The site on YhbY, an RNA-binding ribosome assembly protein from Bacillota, posed a mixed chemical problem. A binder had to accommodate positively charged side chains, satisfy the backbone of an exposed strand edge, and cover small hydrophobic patches on either side. The starting design was a 63-residue minibinder. Every structure and binding outcome here was computed, and none was measured.

Target sequence: MLKGNQKRYLKGLANGISQRYLLGKGEIDEAFLKQIDAALEAKELIKVGLLPSCSLTSKEAGSVLAEKTGAELVQTIGKVAVLYRKSSKLPKIVLPE

Starting binder: GFDVSDFTITTKEDYLAVSNYVLDYLDRNPDSDDADEAEDFLDEVNEKYGDLGWEGDEEIELG

Structure prediction before any mutation:
């Protein structure tokens, strides 16, 4: 869905994000997914950081989250997965052509 | 051309500077012959030094 230049644009925007949502030992369950879904709808571009107690890699967690929320996995940065999904109600990010 | 022969990454500021340099290069040179090399370099930086990039972030615990 995202073009290469669009992913690069989002990578640049993500470098300015100072918040990350934490994933710990708990599974990626329905409660966590509901909260990530709400965060994506509110922010569109979010960082999810894996606590040391998490058994998943950032690539594994990022892939599962993207699949289950309909988001795109933009990149992984160490123990962080960057996710993007256009907001259905209040889109804010304008992607380049 | 894409040139990364002289970099040192020990701080978050260093990581962000290198990451943003590569992204700015790719934005200005989207069709360059070395675009794949620049992308691969950024992937390596993110794997080796990426944890510096999120130092000091606000952490949001989800219940």
């Amino acid at each position: 869905m995202l073009k290469g230049n669009q992913k690069r644009y989002l990578k640049g925007l993500a470098n300015g994000i100072s918040q990350r949502y934490l994933l710990g030992k708990g599974e990626i369950d329905e409660a966590f997914l509901k909260q990530i879904d709400a965060a994506l709808e509110a922010k569109e571009l979010i960082k999810v950081g894996l606590l040391p107690s998490c058994s998943l890699t950032s690539k594994e967690a990022g892939s599962v989250l993207a699949e289950k929320t309909g988001a795109e996995l933009v990149q992984t940065i160490g123990k962080v997965a960057v996710l993007y999904r256009k907001s259905s109600k209040l889109p804010k990010i304008v992607l380049p052509e | 051309g894409f040139d990364v022969s002289d970099f040192t990454i020990t701080t978050k500021e260093d990581y962000l500077a290198v990451s943003n340099y590569v992204l700015d290069y790719l934005d200005r040179n989207p069709d360059s012959d070395d675009a794949d090399e620049a992308e691969d370099f950024l992937d390596e930086v993110n794997e080796k030094y990426g944890d510096l990039g999120w130092e000091g972030d606000e952490e949001i615990e989800l219940g």

In the starting model, the binder's first two helices met the target's helical Arg8, Lys11 and Asn15 and its stretch from Ile77 to Val80. Binder residues 58 to 60 paired with the target strand around Arg20, and the tail reached target Phe32 and Gln35.

## Step 1: positions 3, 12 and 57

In the p.Asp3Lys + p.Lys12Arg + p.Asp57Leu variant, predicted binding was far weaker than in the starting design, which remained the parent sequence. Binder Asp3 and Lys12 had made no steady target contact, whereas Asp57 had formed salt bridges with target Arg20 and Lys47. The variant could not be placed reliably, and no single mutation could be blamed.

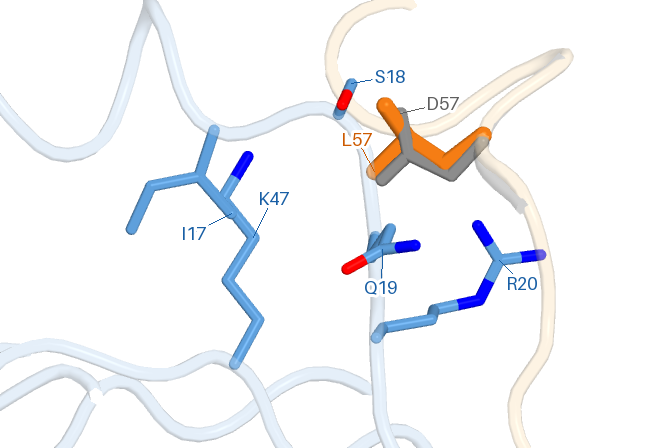
The p.Asp57Leu mutation near target Ser18, Arg20 and Lys47, with the old side chain gray, the new one orange and target residues blue. In every panel, a dashed line is a polar contact in that particular model; the text goes by what most predictions agree on, which may be fewer bonds.

## Step 2: positions 15, 57 and 62

The p.Tyr15Trp + p.Asp57Leu + p.Leu62Ile variant was dropped, as it was predicted to bind far worse. Binder Tyr15 had rested on target Ile77, and Leu62 against target Tyr21, Phe32, Gln35 and Ile36. Reshaping both side chains while removing the Asp57 charge may have disturbed too much at once, but no dependable pose emerged to show how.

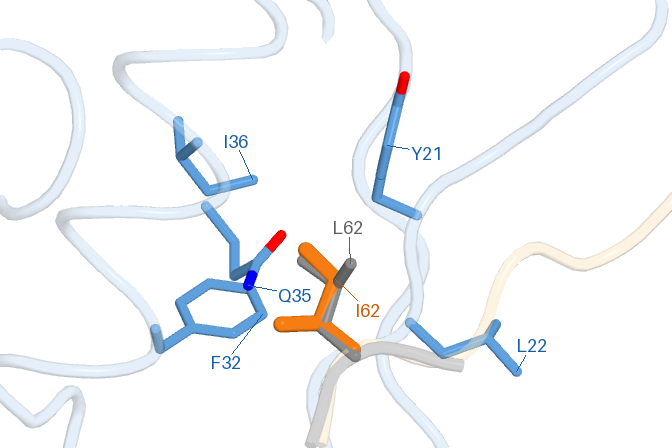
The p.Leu62Ile mutation beside target Tyr21, Phe32, Gln35 and Ile36.

## Step 3: positions 12, 54 and 57

When p.Lys12Arg + p.Trp54Asn + p.Asp57Leu was introduced, predicted binding improved, and the variant became the parent sequence. Binder Asn54 kept tryptophan's hydrogen bond to the target Ile77 backbone and its contact with Val80, but let go of target Arg20. Binder Leu57 lay against target Ser18 and Arg20 without the former salt bridges, while Arg12 made no steady contact.

Leucine can cover the hydrocarbon part of arginine, and a smaller neighbour at 54 may have favored this. However, the variant differed from step 1 at both positions 3 and 54, so asparagine could not take sole credit.

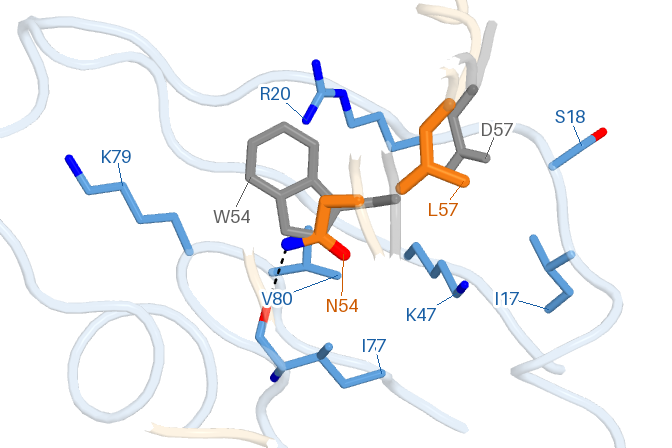
The p.Asp57Leu and p.Trp54Asn mutations among target Ser18, Arg20, Lys47, Ile77 and Val80.

## Step 4: position 26

Next came p.Leu26Phe, which worsened predicted binding and was discarded. Both side chains leaned on target Arg8 from the first helix, and binder Leu57 gained a contact with target Lys47. The contacts did not explain the decline.

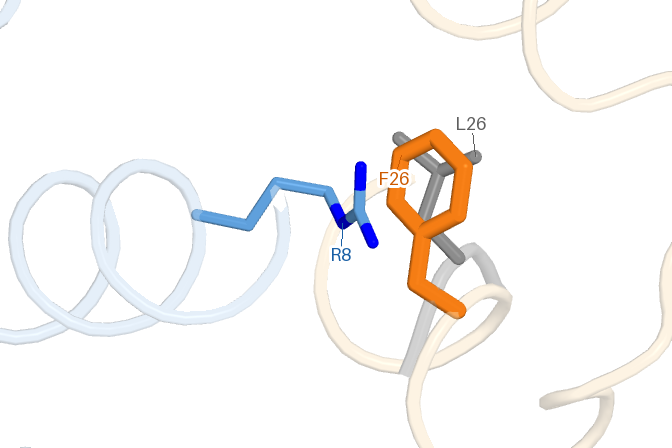
The p.Leu26Phe mutation beside target Arg8.

## Step 5: position 63

With p.Gly63Ser on the binder, computed affinity roughly matched that of the parent sequence, which was retained. The terminal glycine had only grazed target Gln35, whereas serine hydrogen-bonded to it through its backbone. Neither this nor added contacts with target Lys79 and Gln19 brought a clear benefit.

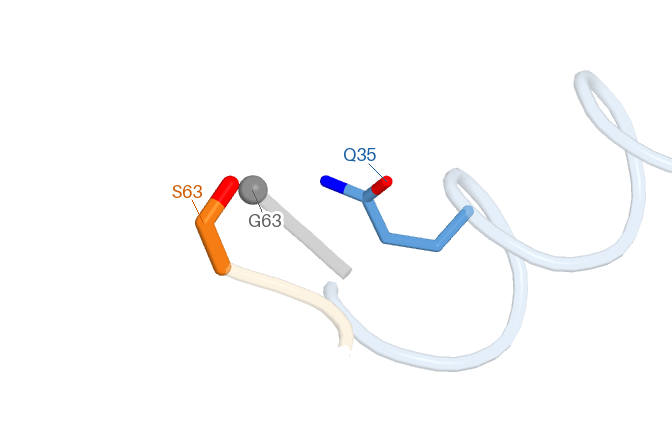
The p.Gly63Ser mutation beside target Gln35.

## Step 6: position 15

In the p.Tyr15Asp variant, modelled binding was far weaker than in the parent sequence, and the mutation was rejected. Binder Tyr15, on the first helix, had covered target Ile77; with aspartate, no reliable complex was found. A short, charged side chain was probably a poor substitute for a ring against this hydrophobic surface.

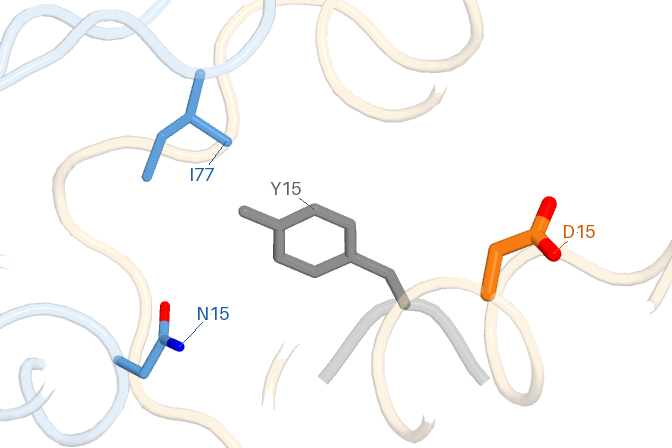
The p.Tyr15Asp variant laid onto the earlier pose, near target Asn15 and Ile77.

## Step 7: positions 54, 60 and 62

The p.Asn54Phe + p.Ile60Glu + p.Leu62Glu variant was dropped, with far worse predicted binding and no trustworthy pose. Binder Ile60 had lain across target Gln19, Arg20 and Tyr21, and Leu62 against target Tyr21, Phe32 and Gln35. Burying glutamates there would probably have been costly, and phenylalanine could not supply asparagine's hydrogen bond to target Ile77. These effects were not separable.

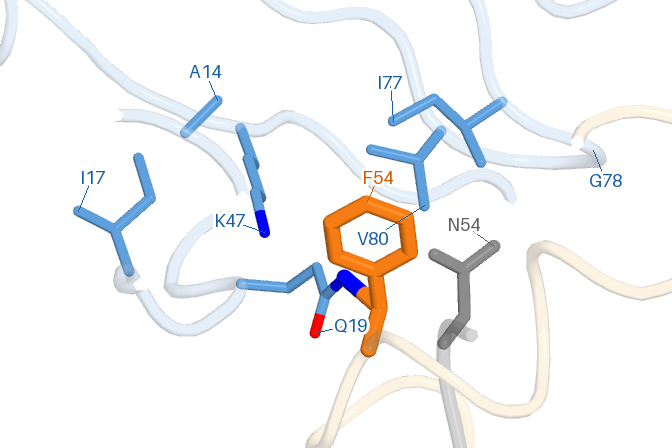
The p.Asn54Phe mutation near target Lys47, Ile77 and Val80.

## Step 8: position 63

When p.Gly63Tyr was introduced, predicted binding held about steady, so the parent sequence stayed. Glycine's marginal touch on target Gln35 gave way to no lasting contact, although binder Asp51 gained packing against target Lys79. The ring apparently found no surface to cover.

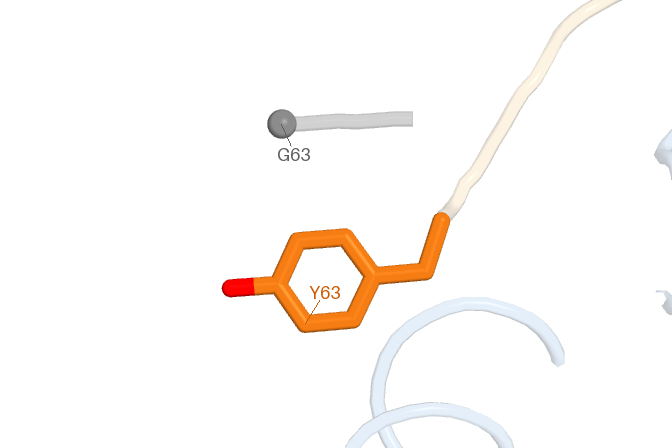
The p.Gly63Tyr mutation, with the old binder laid onto the new pose and no target residue close enough to draw.

## Step 9: positions 15, 19 and 26

Next came p.Tyr15Phe + p.Ser19Thr + p.Leu26Met, which left predicted binding about the same and was not kept. These first-helix positions retained their respective target partners, Ile77, Asn15 and Arg8. Binder Asn46 gained a hydrogen bond to target Gln75, while binder Glu39 and Asp51 lost polar contacts with target Arg8 and Lys79. Together with step 6, this suggested that the ring at 15 mattered more than its hydroxyl.

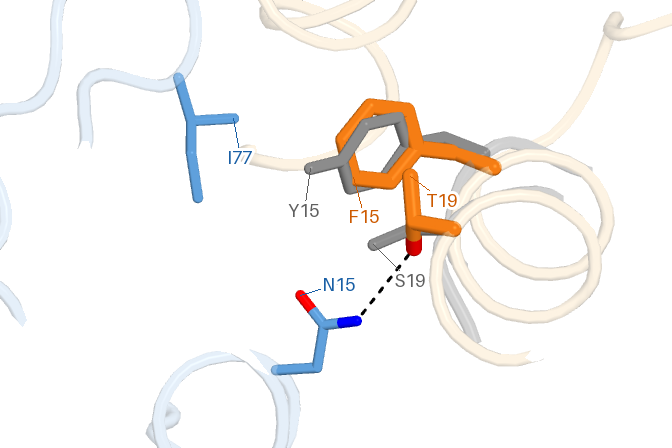
The p.Tyr15Phe and p.Ser19Thr mutations beside target Asn15 and Ile77.

## Step 10: position 63

With p.Gly63Gln on the binder, computed affinity increased, and the variant became the parent sequence. The glutamine backbone hydrogen-bonded to target Gln35, which glycine had scarcely reached. Serine had made the same kind of bond without benefit, so that contact alone did not explain the gain.

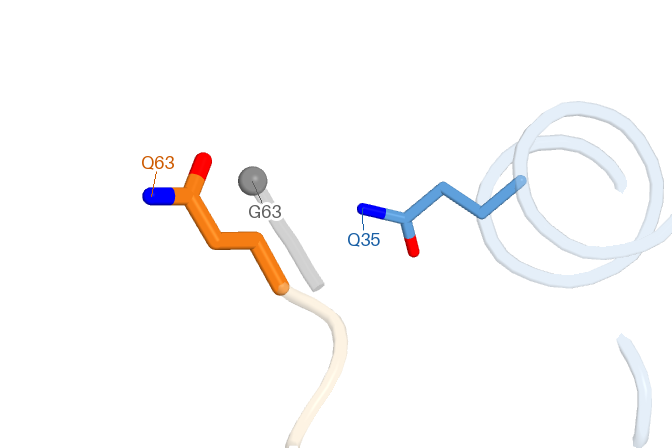
The p.Gly63Gln mutation near target Gln35, with the old binder laid onto the new pose.

## Step 11: position 39

In the p.Glu39Asp variant, predicted binding was weaker than in the parent sequence, so glutamate stayed. From the second helix, binder Glu39 had formed salt bridges with target Arg8 and Lys11, but aspartate held only Arg8. With the charge unchanged, the likely cause was the reach lost with one methylene group.

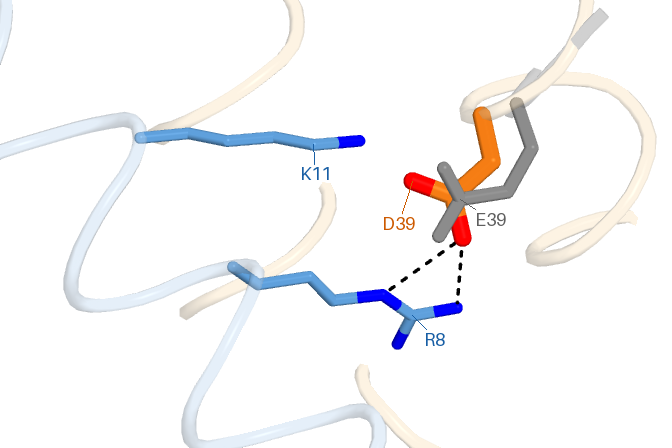
The p.Glu39Asp mutation facing target Arg8 and Lys11.

## Step 12: position 63

The p.Gln63Met variant was dropped, being predicted to bind far worse. The terminal hydrogen bond to target Gln35 disappeared, and binder Glu58 lost its backbone pairing with target Ser18 and Arg20. Binder Leu57 left target Ser18 and touched Gly49, while binder Glu61 met target Pro52. Since tyrosine had also lacked a terminal contact without evident cost, the disturbed strand pairing seemed the likelier cause.

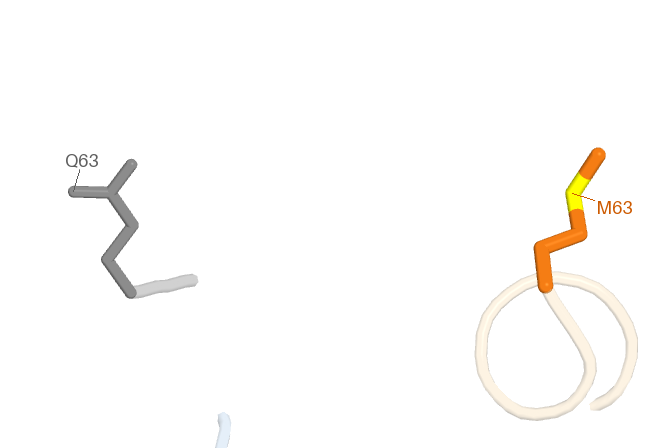
The p.Gln63Met mutation, with the old binder laid onto the new pose and no target residue within drawing range.

## Step 13: position 51

When p.Asp51Asn was introduced, modelled binding was essentially unchanged, and the parent sequence stood. Both residues, on the second helix, touched target Gly78 and hydrogen-bonded to the Lys79 backbone. A neutral amide could make that bond too, so the charge appeared dispensable.

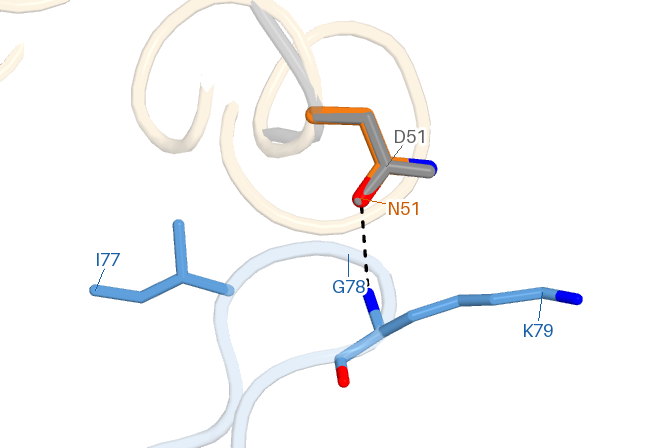
The p.Asp51Asn mutation beside target Ile77, Gly78 and Lys79.

## Step 14: positions 39, 57 and 63

Next came p.Glu39Pro + p.Leu57Asn + p.Gln63Asn, which greatly worsened predicted binding and was discarded. No credible pose remained. Proline removed the carboxylate that had bridged target Arg8 and Lys11, and may have distorted the second helix. The other mutations replaced the binder's partners for target Ser18, Arg20 and Gln35, so the cause stayed unresolved.

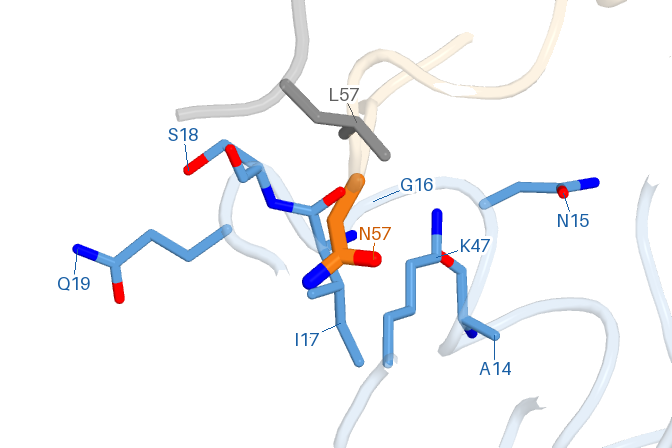
The p.Leu57Asn mutation, with the variant laid onto the earlier pose, near target Ile17, Ser18, Gln19 and Lys47.

## Step 15: positions 19, 23 and 62

With p.Ser19Tyr + p.Leu23Asp + p.Leu62Ile on the binder, computed affinity fell sharply, and the parent sequence was retained. Position 19 lost its hydrogen bond to target Asn15, and position 23 its packing against target Arg8 and Lys11. Binder Leu16 and Asn20 also left target Asn15, suggesting that the first helix no longer sat closely. Binder Ile62 kept target Tyr21 and Gln35 but lost Phe32, which may have contributed.

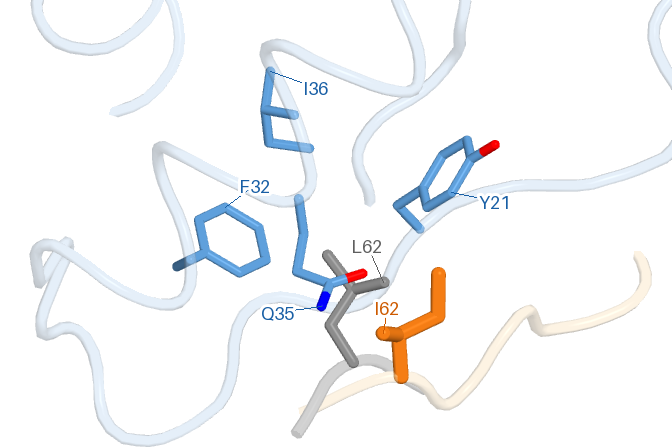
The p.Leu62Ile mutation among target Tyr21, Phe32, Gln35 and Ile36.

## Step 16: position 62

In the p.Leu62Arg variant, predicted binding was stronger, and it became the parent sequence. Leucine had touched target Tyr21, Phe32 and Gln35; arginine kept only Phe32 but added a salt bridge to target Asp29. The backbone of binder Glu61 also gained a hydrogen bond to target Gln35. Arginine probably suited this tail position because its stem could cover the ring while its charged tip reached the acid.

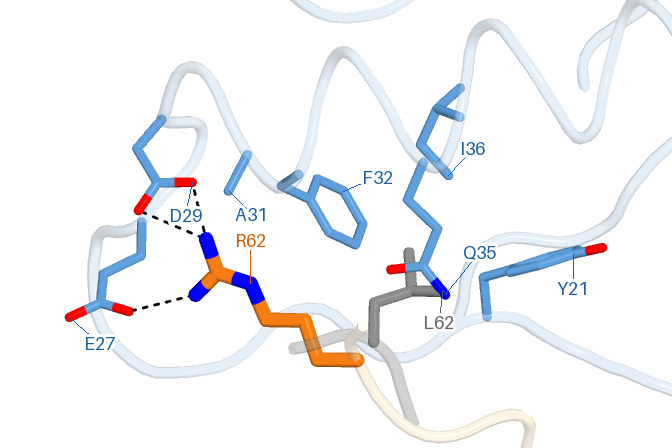
The p.Leu62Arg mutation near target Tyr21, Asp29, Phe32 and Gln35.

## Step 17: positions 26, 42 and 59

The p.Leu26Met + p.Leu42Val + p.Glu59Asn variant was dropped for far worse predicted binding. On the binder strand, Asn59 still touched target Leu22 but replaced the salt bridge to target Arg20 with a hydrogen bond. Binder Met26 stayed on target Arg8, and Val42 lost a faint contact with target Gln75. Binder Tyr15 and Leu16 left target Ile77 and Asn15, although binder Asp43 gained a salt bridge to target Lys11. Methionine had been tolerated in step 9, making the other two mutations likelier causes.

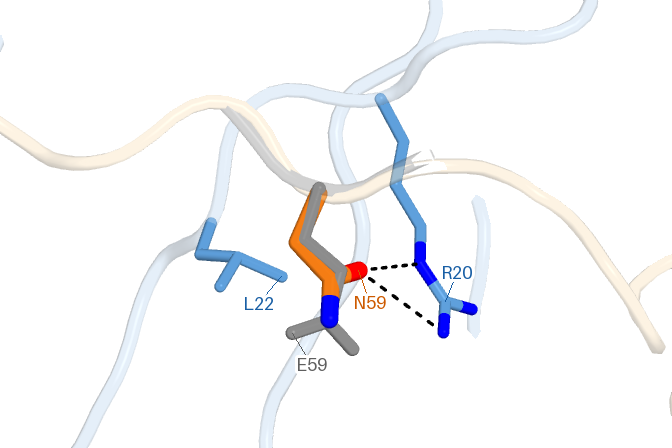
The p.Glu59Asn mutation beside target Arg20 and Leu22.

## Step 18: position 54

When p.Asn54Glu was introduced, predicted binding declined steeply, and the mutation was rejected. Glutamate formed salt bridges with target Arg20 and Lys47 but lost the hydrogen bond to the target Ile77 backbone. The pose shifted, separating binder Asp51 from target Gly78 and Lys79, and binder Leu57 from target Ser18. Tryptophan and asparagine side chains can donate a hydrogen bond, unlike glutamate or phenylalanine, so a donor here may have mattered more than complementary charge.

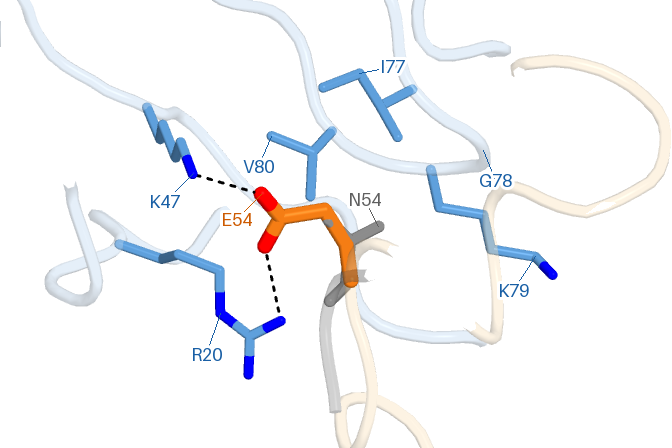
The p.Asn54Glu mutation among target Arg20, Lys47, Ile77 and Val80.

## The resulting design

The best design came from step 16 and carried p.Lys12Arg + p.Trp54Asn + p.Asp57Leu + p.Leu62Arg + p.Gly63Gln. It was predicted to bind far better than the start, with a confidently modelled interface.

Final binder: GFDVSDFTITTREDYLAVSNYVLDYLDRNPDSDDADEAEDFLDEVNEKYGDLGNEGLEEIERQ

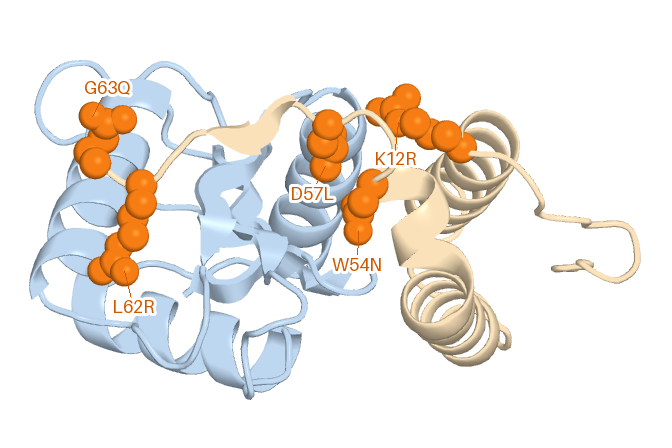
The whole final complex, with the target pale blue, the binder pale orange and side chains that differ from the start as orange spheres.

On the binder's first helix, the predictions favored an aromatic ring at 15 over target Ile77, a small hydroxyl side chain at 19 for target Asn15, and aliphatic residues at 23 and 26 against target Arg8. On the second, they favored glutamate at 39 to span target Arg8 and Lys11, aspartate or asparagine at 51 for the target Lys79 backbone, and a hydrogen-bond donor at 54 for the target Ile77 backbone.

Along the strand, they favored intact backbone pairing, with binder Leu57, Glu59 and Ile60 around target Arg20, although these positions were changed only in combinations. The tail fared best with arginine at 62, joining target Phe32 and Asp29, and glutamine at 63 near target Gln35.

The single mutations to avoid, by these predictions, introduced aspartate at 15 or 39, phenylalanine at 26, glutamate at 54 or methionine at 63. Despite the site's positive charge, every variant that put an acid in place of a neutral interface residue was predicted to bind far worse.